The starting design is a nanobody (VHH) directed at an archease domain-containing protein from unclassified Candidatus Dependentiae.

Target sequence: MKSYYLKEHTADVRLVLQADTLQELFLVAIEGMNNFIKKDFQILKEKDFSIKQNIEISSIDSTSLLIDFLNEILTLMQINTAIFSKIDFLFLAETRLEATIYGFKTNFFDQDIKAVTYHEAQIIKDKNGLLNVTIIFDI

Starting nanobody sequence: QVQLVESGGGLVQPGGSLRLSCAASRSLSDFEFTGWYRQAPGKERESVASHARRNRTYYADSVKGRFTISRDNAKNTVYLQMNSLKPEDTAVYYCTTFDRPDRLHSWGQGTQVTVSS

In silico complex, binder last:
Amino acid sequence: MKSYYLKEHTADVRLVLQADTLQELFLVAIEGMNNFIKKDFQILKEKDFSIKQNIEISSIDSTSLLIDFLNEILTLMQINTAIFSKIDFLFLAETRLEATIYGFKTNFFDQDIKAVTYHEAQIIKDKNGLLNVTIIFDI
Amino acid sequence: QVQLVESGGGLVQPGGSLRLSCAASRSLSDFEFTGWYRQAPGKERESVASHARRNRTYYADSVKGRFTISRDNAKNTVYLQMNSLKPEDTAVYYCTTFDRPDRLHSWGQGTQVTVSS
């Protein structure tokens, strides 16, 4: 007798987002990511900022721009051992952004994200004019 | 799992320059970022300069315009060019790499930089 089967193993987290504008979509994406990484984020986000960083990103479209933005935030969180909770966009368009990000130092992260993936991500406007996207975290 | 060997530290007068080197045992492209941290006596370790994916570089405000991070991928070496050195730059300087899939910070042994007359 011979047999085999394939076992699909998915170790990911899905962040489902909806917003009225591109800027609101980017802001709620950061909030959702921070809530995953840091259990007490809703309390902690009221802390005074002790760190800031300027960022500039270009991408091929708005979906890629969002994903590149989230991944750059993750890298900067590791570099600075910090959570970035406030974003001041100087410029945000479909393929480019410039922003100042503000945050606070932390001793640890409750969860870790290996990558924010491009897989299946697409920003779509629904019948109500709202922007929707599902972002997949590789953990 | 990566070995990091720092060199180039020493004693220098204010206004002087040093170049730190960090030789890595693996390709630098394997890492989410590579960079330099420093720790002065009684102070917390702080990020000085980092080279991240997509050729992004980041600097602490206190060193912007004076320090430059660079890489030689053929030699798997990260450099920190330090110009216009000040006494407050005195610290042990550590080379680091970060590999997000393994969630592993790797650190060198450190090299002392002392800026004094």

All complexes described here are modelled, so both structures and binding outcomes are predictions rather than measurements. Residues are numbered sequentially along each chain, not by an antibody scheme.

The nanobody sits mainly against a target helix. Its Phe33 (CDR1), Ser50 and Tyr58 (CDR2), and Phe98 (CDR3) gather around target Gln78 and Ile79, while framework Tyr37 hydrogen-bonds to the latter's backbone. In CDR2, Arg54 and Arg56 form salt bridges with target Asp68 and Glu72, respectively. In CDR3, Arg100 and Arg103 reach the target segment from Asp112 to Lys114. Each step changes the parent, meaning the best nanobody so far.

## Step 1: Positions 33 and 103

Phe33→Tyr/Arg103→Lys is predicted to be damaging. In the parent, Phe33 lies against target Gln78 and Ile79, and Arg103 pairs with target Asp112. Although both changes are conservative, the variant cannot be placed reliably, and neither can be blamed individually.

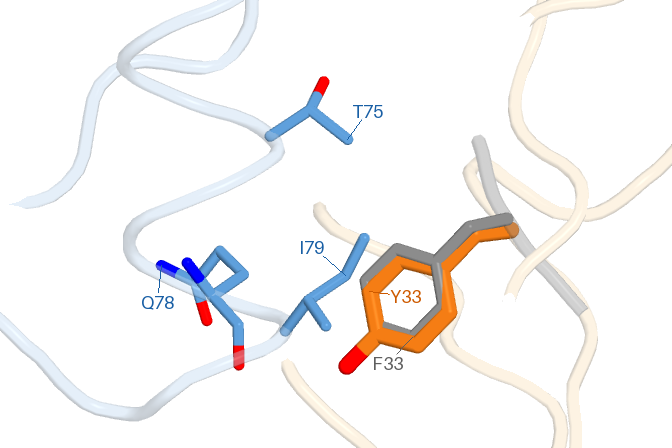
Phe33→Tyr beside target Thr75, Gln78 and Ile79, with the old side chain gray, the new one orange and target residues blue. Each close-up shows one of several predicted models, with close polar atoms joined by dashes; the text goes by what most predictions agree on, which may be fewer bonds.

## Step 2: Position 100

With Arg100→Tyr, the modelled interface deteriorates. Tyrosine keeps the hydrogen bond to the target's Ile113 backbone and touches its Gln78 and Lys114. It gives up the salt bridge to target Asp112 and the backbone bond to Leu74, which ring packing apparently cannot replace.

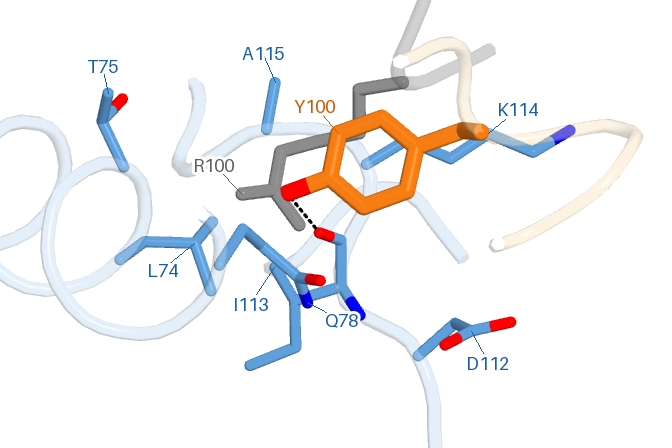
Arg100→Tyr among target Leu74, Gln78, Asp112, Ile113 and Lys114.

## Step 3: Position 32

The predicted effect of Glu32→Leu is negative. Glutamate hydrogen-bonds to target Thr75, whereas leucine only grazes the surface. The nanobody shifts, picking up packing elsewhere but losing the bond from Arg100 to target Ile113. A polar side chain here may help hold it in position.

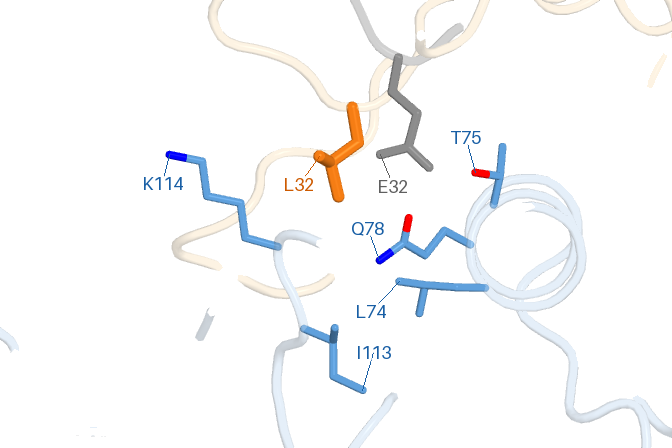
Glu32→Leu near target Thr75, Gln78, Ile113 and Lys114.

## Step 4: Position 52

Ala52→Asp is predicted to destabilize the complex severely. Alanine makes only glancing contact with target Thr75, and the variant has no dependable placement. There may be little room for a larger, charged group beside this already acidic helix.

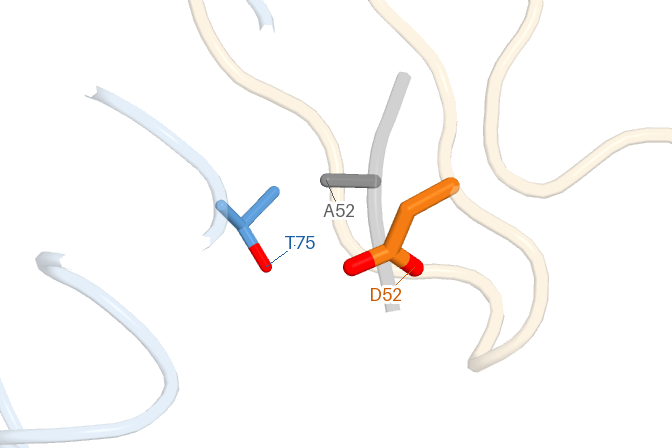
Ala52→Asp next to target Thr75.

## Step 5: Position 56

Arg56→Phe is predicted to be very harmful. Arginine pairs with target Glu72 and hydrogen-bonds to the backbone of target Glu56. A phenyl ring can do neither, a plausible cause, though the variant's binding geometry is uncertain.

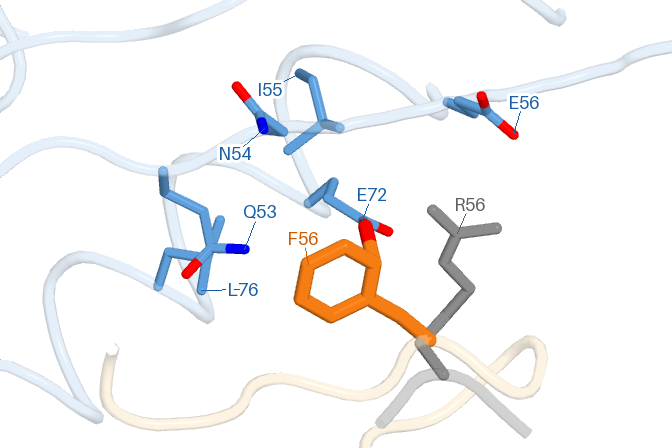
Arg56→Phe with target Gln53, Glu56, Glu72 and Leu76.

## Step 6: Position 53

Arg53→Asp is predicted to be tolerated, without a gain, so the parent stays. Neither side chain holds a steady target contact, which may explain why reversing the charge matters little. Binder Arg100 loses its bond to the target's Ile113 backbone at no evident cost.

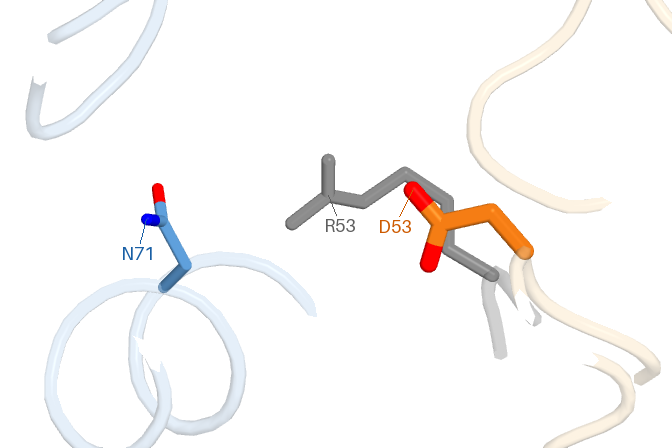
Arg53→Asp with target Asn71.

## Step 7: Position 56

The modelled interface deteriorates sharply with Arg56→Glu. No trustworthy arrangement emerges, but an acid replacing the partner of target Glu72 would be expected to turn attraction into repulsion.

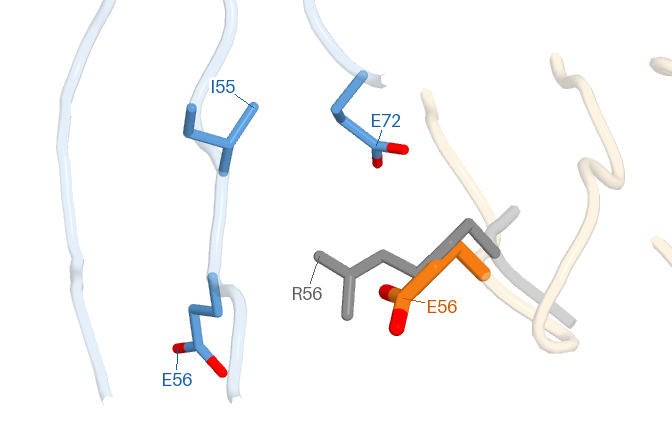
Arg56→Glu near target Ile55, Glu56 and Glu72.

## Step 8: Positions 56 and 103

Arg56→Ser/Arg103→Lys has a negative predicted effect. The parent's arginines pair with target Glu72 and Asp112, and serine may be too short to reach the former. With the new contacts unresolved and two changes made together, this remains conjecture.

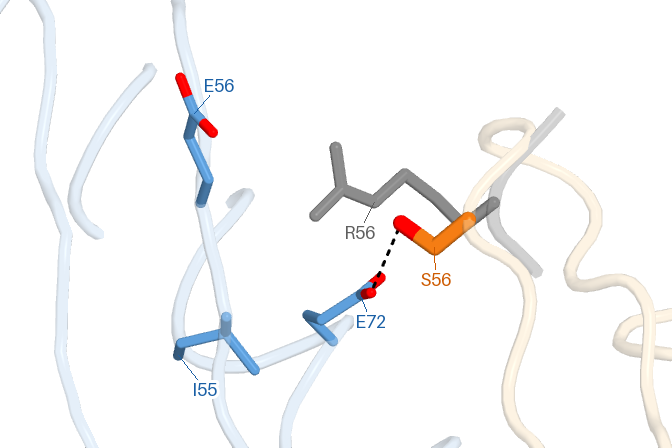
Arg56→Ser near target Ile55, Glu56 and Glu72.

## Step 9: Positions 101 and 103

Pro101→Glu/Arg103→Asn is predicted to be advantageous, and both changes enter the parent. Where proline had no steady contact, Glu101 forms a salt bridge with target Lys114. Asn103 still rests on target Asp112, giving up that salt bridge but removing a positive charge near target Lys114. Binder His105 also gains packing and a hydrogen bond with target Gln78. Better charge matching probably contributes, though neither change is tested alone.

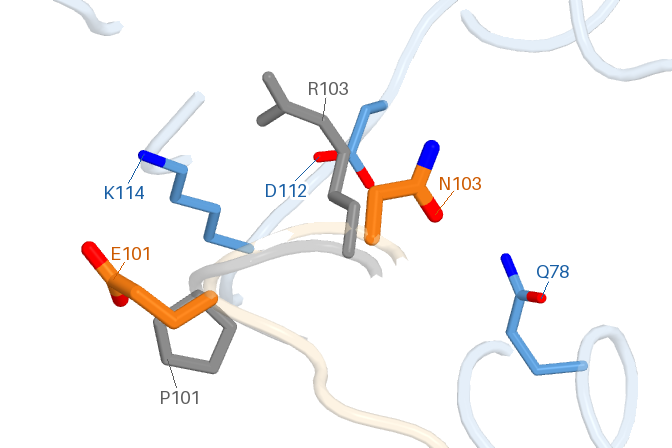
Pro101→Glu/Arg103→Asn with target Gln78, Asp112 and Lys114.

## Step 10: Position 105

With His105→Lys, the modelled interface improves, and lysine is carried forward. Histidine leans on target Gln78 and hydrogen-bonds to it, whereas lysine bonds to that residue's backbone. A flexible, positive side chain may suit the carbonyls near the end of the helix.

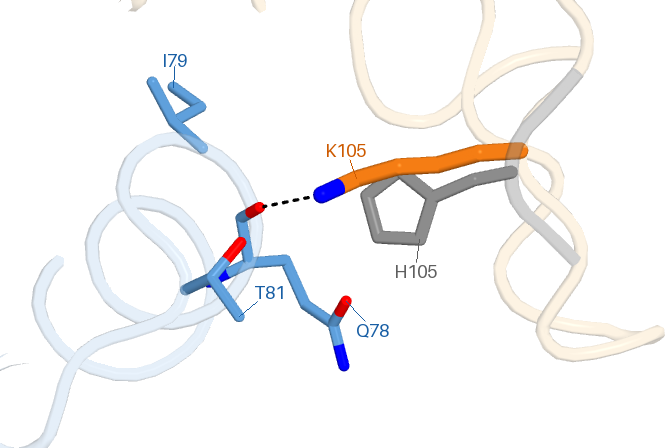
His105→Lys beside target Gln78, Ile79 and Thr81.

## Step 11: Position 55

Asn55→Gly is predicted to be harmful. Neither residue engages the target steadily, but neighbouring binder Arg54 loses its salt bridge with target Asp68. Glycine may loosen the CDR2 loop that presents this arginine.

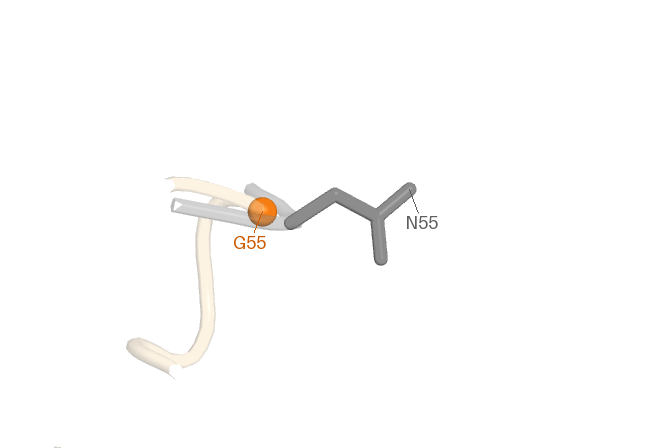
Asn55→Gly, with no target residue close enough to be drawn.

## Step 12: Positions 58 and 98

The predicted effect of Tyr58→Phe/Phe98→Trp is strongly negative. Phe58 retains packing against target Glu72, Leu76 and Ile79 but lacks the hydroxyl that bonded to Glu72. Trp98 still meets target Gln78, while binder Arg100 trades its hydrogen bond with target Leu74 for bonds to Thr75 and Lys114. The missing hydroxyl, the larger ring or both could be responsible.

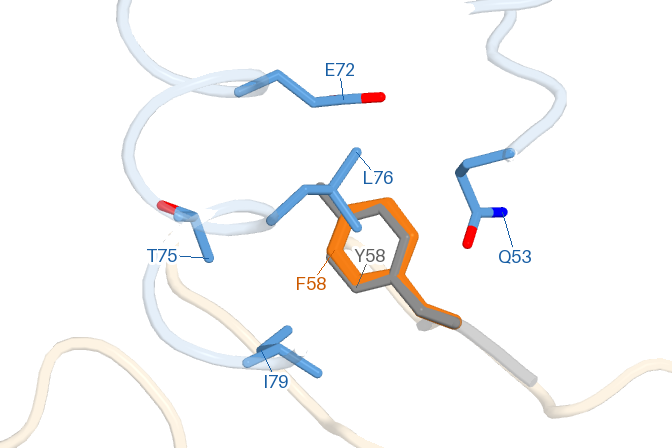
Tyr58→Phe with target Glu72, Leu76 and Ile79.

## Step 13: Position 56

Arg56→Asn is predicted to be harmless but no better, so arginine stays. Asparagine hydrogen-bonds to target Glu72 without the salt bridge or the bond to target Glu56. Binder Tyr58 meanwhile exchanges contact with target Ile79 for target Gln53. Taken with the phenylalanine, glutamate and serine variants, this suggests that reaching the target acid with a hydrogen-bond donor matters more than positive charge.

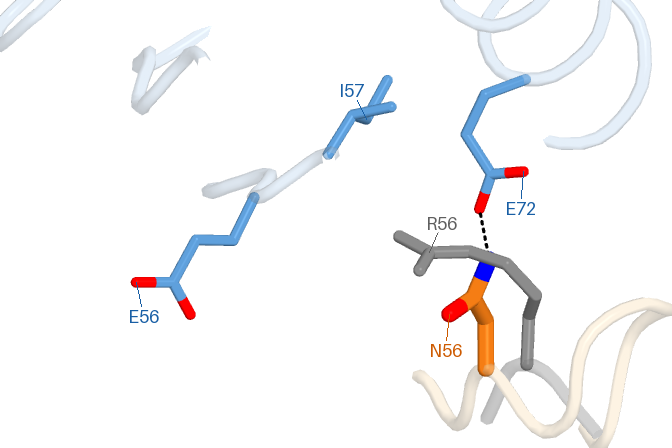
Arg56→Asn near target Glu56, Ile57 and Glu72.

## Step 14: Position 32

Glu32→Lys is predicted to stabilize the complex and joins the parent. Lysine still touches target Thr75, but replaces the hydrogen bond there with bonds to target Gln78 and the Lys114 backbone. CDR3 contacts change too: Glu101, Asn103 and Lys105 gain hydrogen bonds to target Lys114, Ile113 and Ile79, respectively. Binder Arg100 loses its two bonds to the target backbone and its packing against target Lys114, a cost the broader network seems to outweigh.

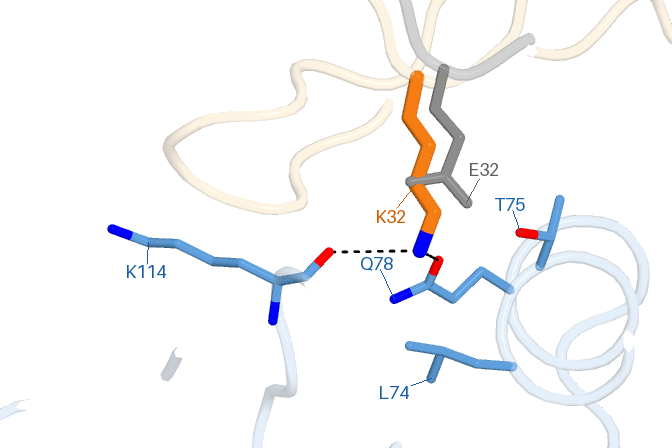
Glu32→Lys among target Leu74, Thr75, Gln78 and Lys114.

## Step 15: Position 32

Lys32→Leu is predicted to be highly damaging. Leucine keeps only the packing against target Thr75, and the CDR3 bonds gained in the previous step vanish, although Asn103 finds one to target Asp112. Leucine thus trails both glutamate and lysine, consistent with a site that rewards hydrogen bonding.

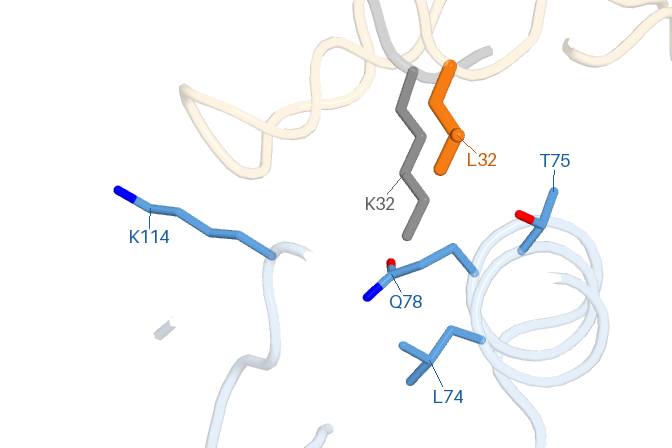
Lys32→Leu among target Leu74, Thr75, Gln78 and Lys114.

## Step 16: Positions 33 and 59

With Phe33→Ile/Tyr59→Trp, the modelled interface deteriorates greatly. Ile33 touches target Ile79 but no longer Gln78, and Trp59 lacks even tyrosine's faint contact with target Gln53. Binder Lys32 and Arg56 also lose hydrogen bonds to target Gln78 and Glu56, respectively. The Phe33 ring may support nearby contacts, but the tryptophan could also be at fault.

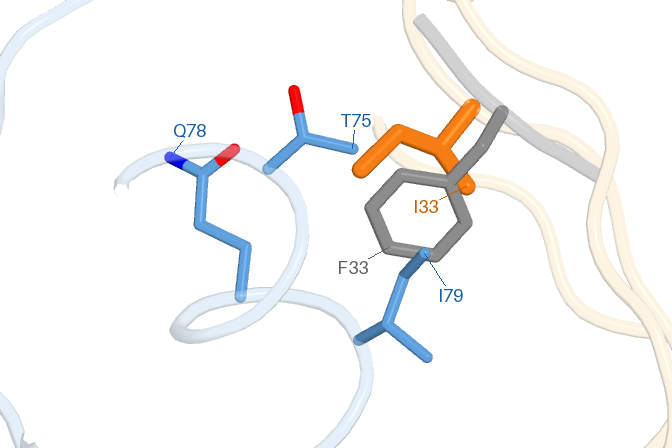
Phe33→Ile beside target Thr75, Gln78 and Ile79.

## Step 17: Positions 50 and 103

Ser50→Pro/Asn103→Gly is predicted to destabilize the complex substantially. Proline, like serine, meets target Ile79. Glycine abandons asparagine's contacts with target Asp112 and Ile113, and binder Lys105 loses a hydrogen bond to target Thr81. A less anchored CDR3, backbone strain from proline or both may explain the result.

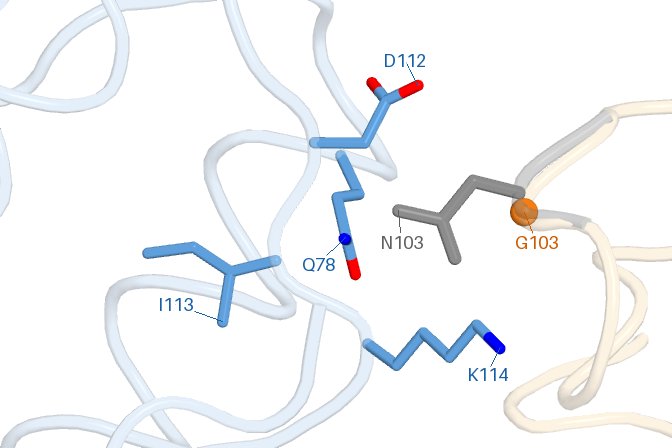
Asn103→Gly with target Gln78, Asp112, Ile113 and Lys114.

## Step 18: Position 58

Tyr58→Trp has a large negative predicted effect. Tyrosine combines a hydrogen bond to target Glu72 with packing against target Leu76 and Ile79. The bulkier indole probably cannot reproduce this fit, though the model is too uncertain to show its contacts.

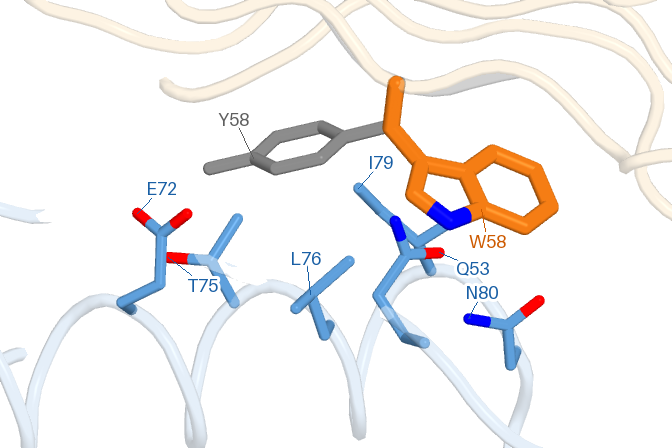
Tyr58→Trp, laid onto the parent's pose, with target Glu72, Leu76 and Ile79.

## The resulting design and the target's preferences

The best design carries Glu32→Lys/Pro101→Glu/Arg103→Asn/His105→Lys. Its interface is modelled with confidence and is predicted to be far better than the starting one.

Final nanobody sequence: QVQLVESGGGLVQPGGSLRLSCAASRSLSDFKFTGWYRQAPGKERESVASHARRNRTYYADSVKGRFTISRDNAKNTVYLQMNSLKPEDTAVYYCTTFDREDNLKSWGQGTQVTVSS

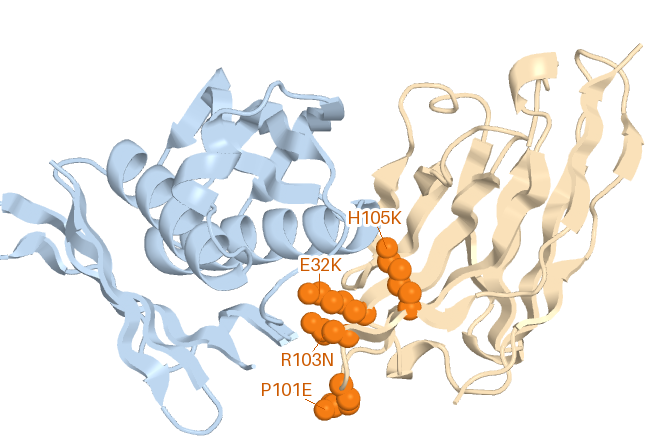
The whole final complex, with the target pale blue, the binder pale orange and side chains that differ from the start as orange spheres.

The predictions favor aromatic packing on the target helix, surrounded by polar contacts. Binder Phe33, Tyr58 and Phe98 cover the patch formed by target Leu76, Gln78 and Ile79, supported by binder Tyr37 and Ser50. Target Asp68 is matched by binder Arg54, and target Glu72 by the Tyr58 hydroxyl and a donor, arginine or asparagine, at binder position 56. The target's Asp112–Lys114 segment suits an acid at binder position 101 together with a neutral amide at 103. Lysines at binder positions 32 and 105 supply hydrogen bonds, notably to the target backbone.

In the binder, the predictions disfavor leucine at 32, acids at 52 or 56, glycine at 55, phenylalanine at 56, tryptophan at 58 and, in the starting context, tyrosine at 100. They also suggest leaving positions 33, 50 and 98 alone, although that evidence comes only from paired changes.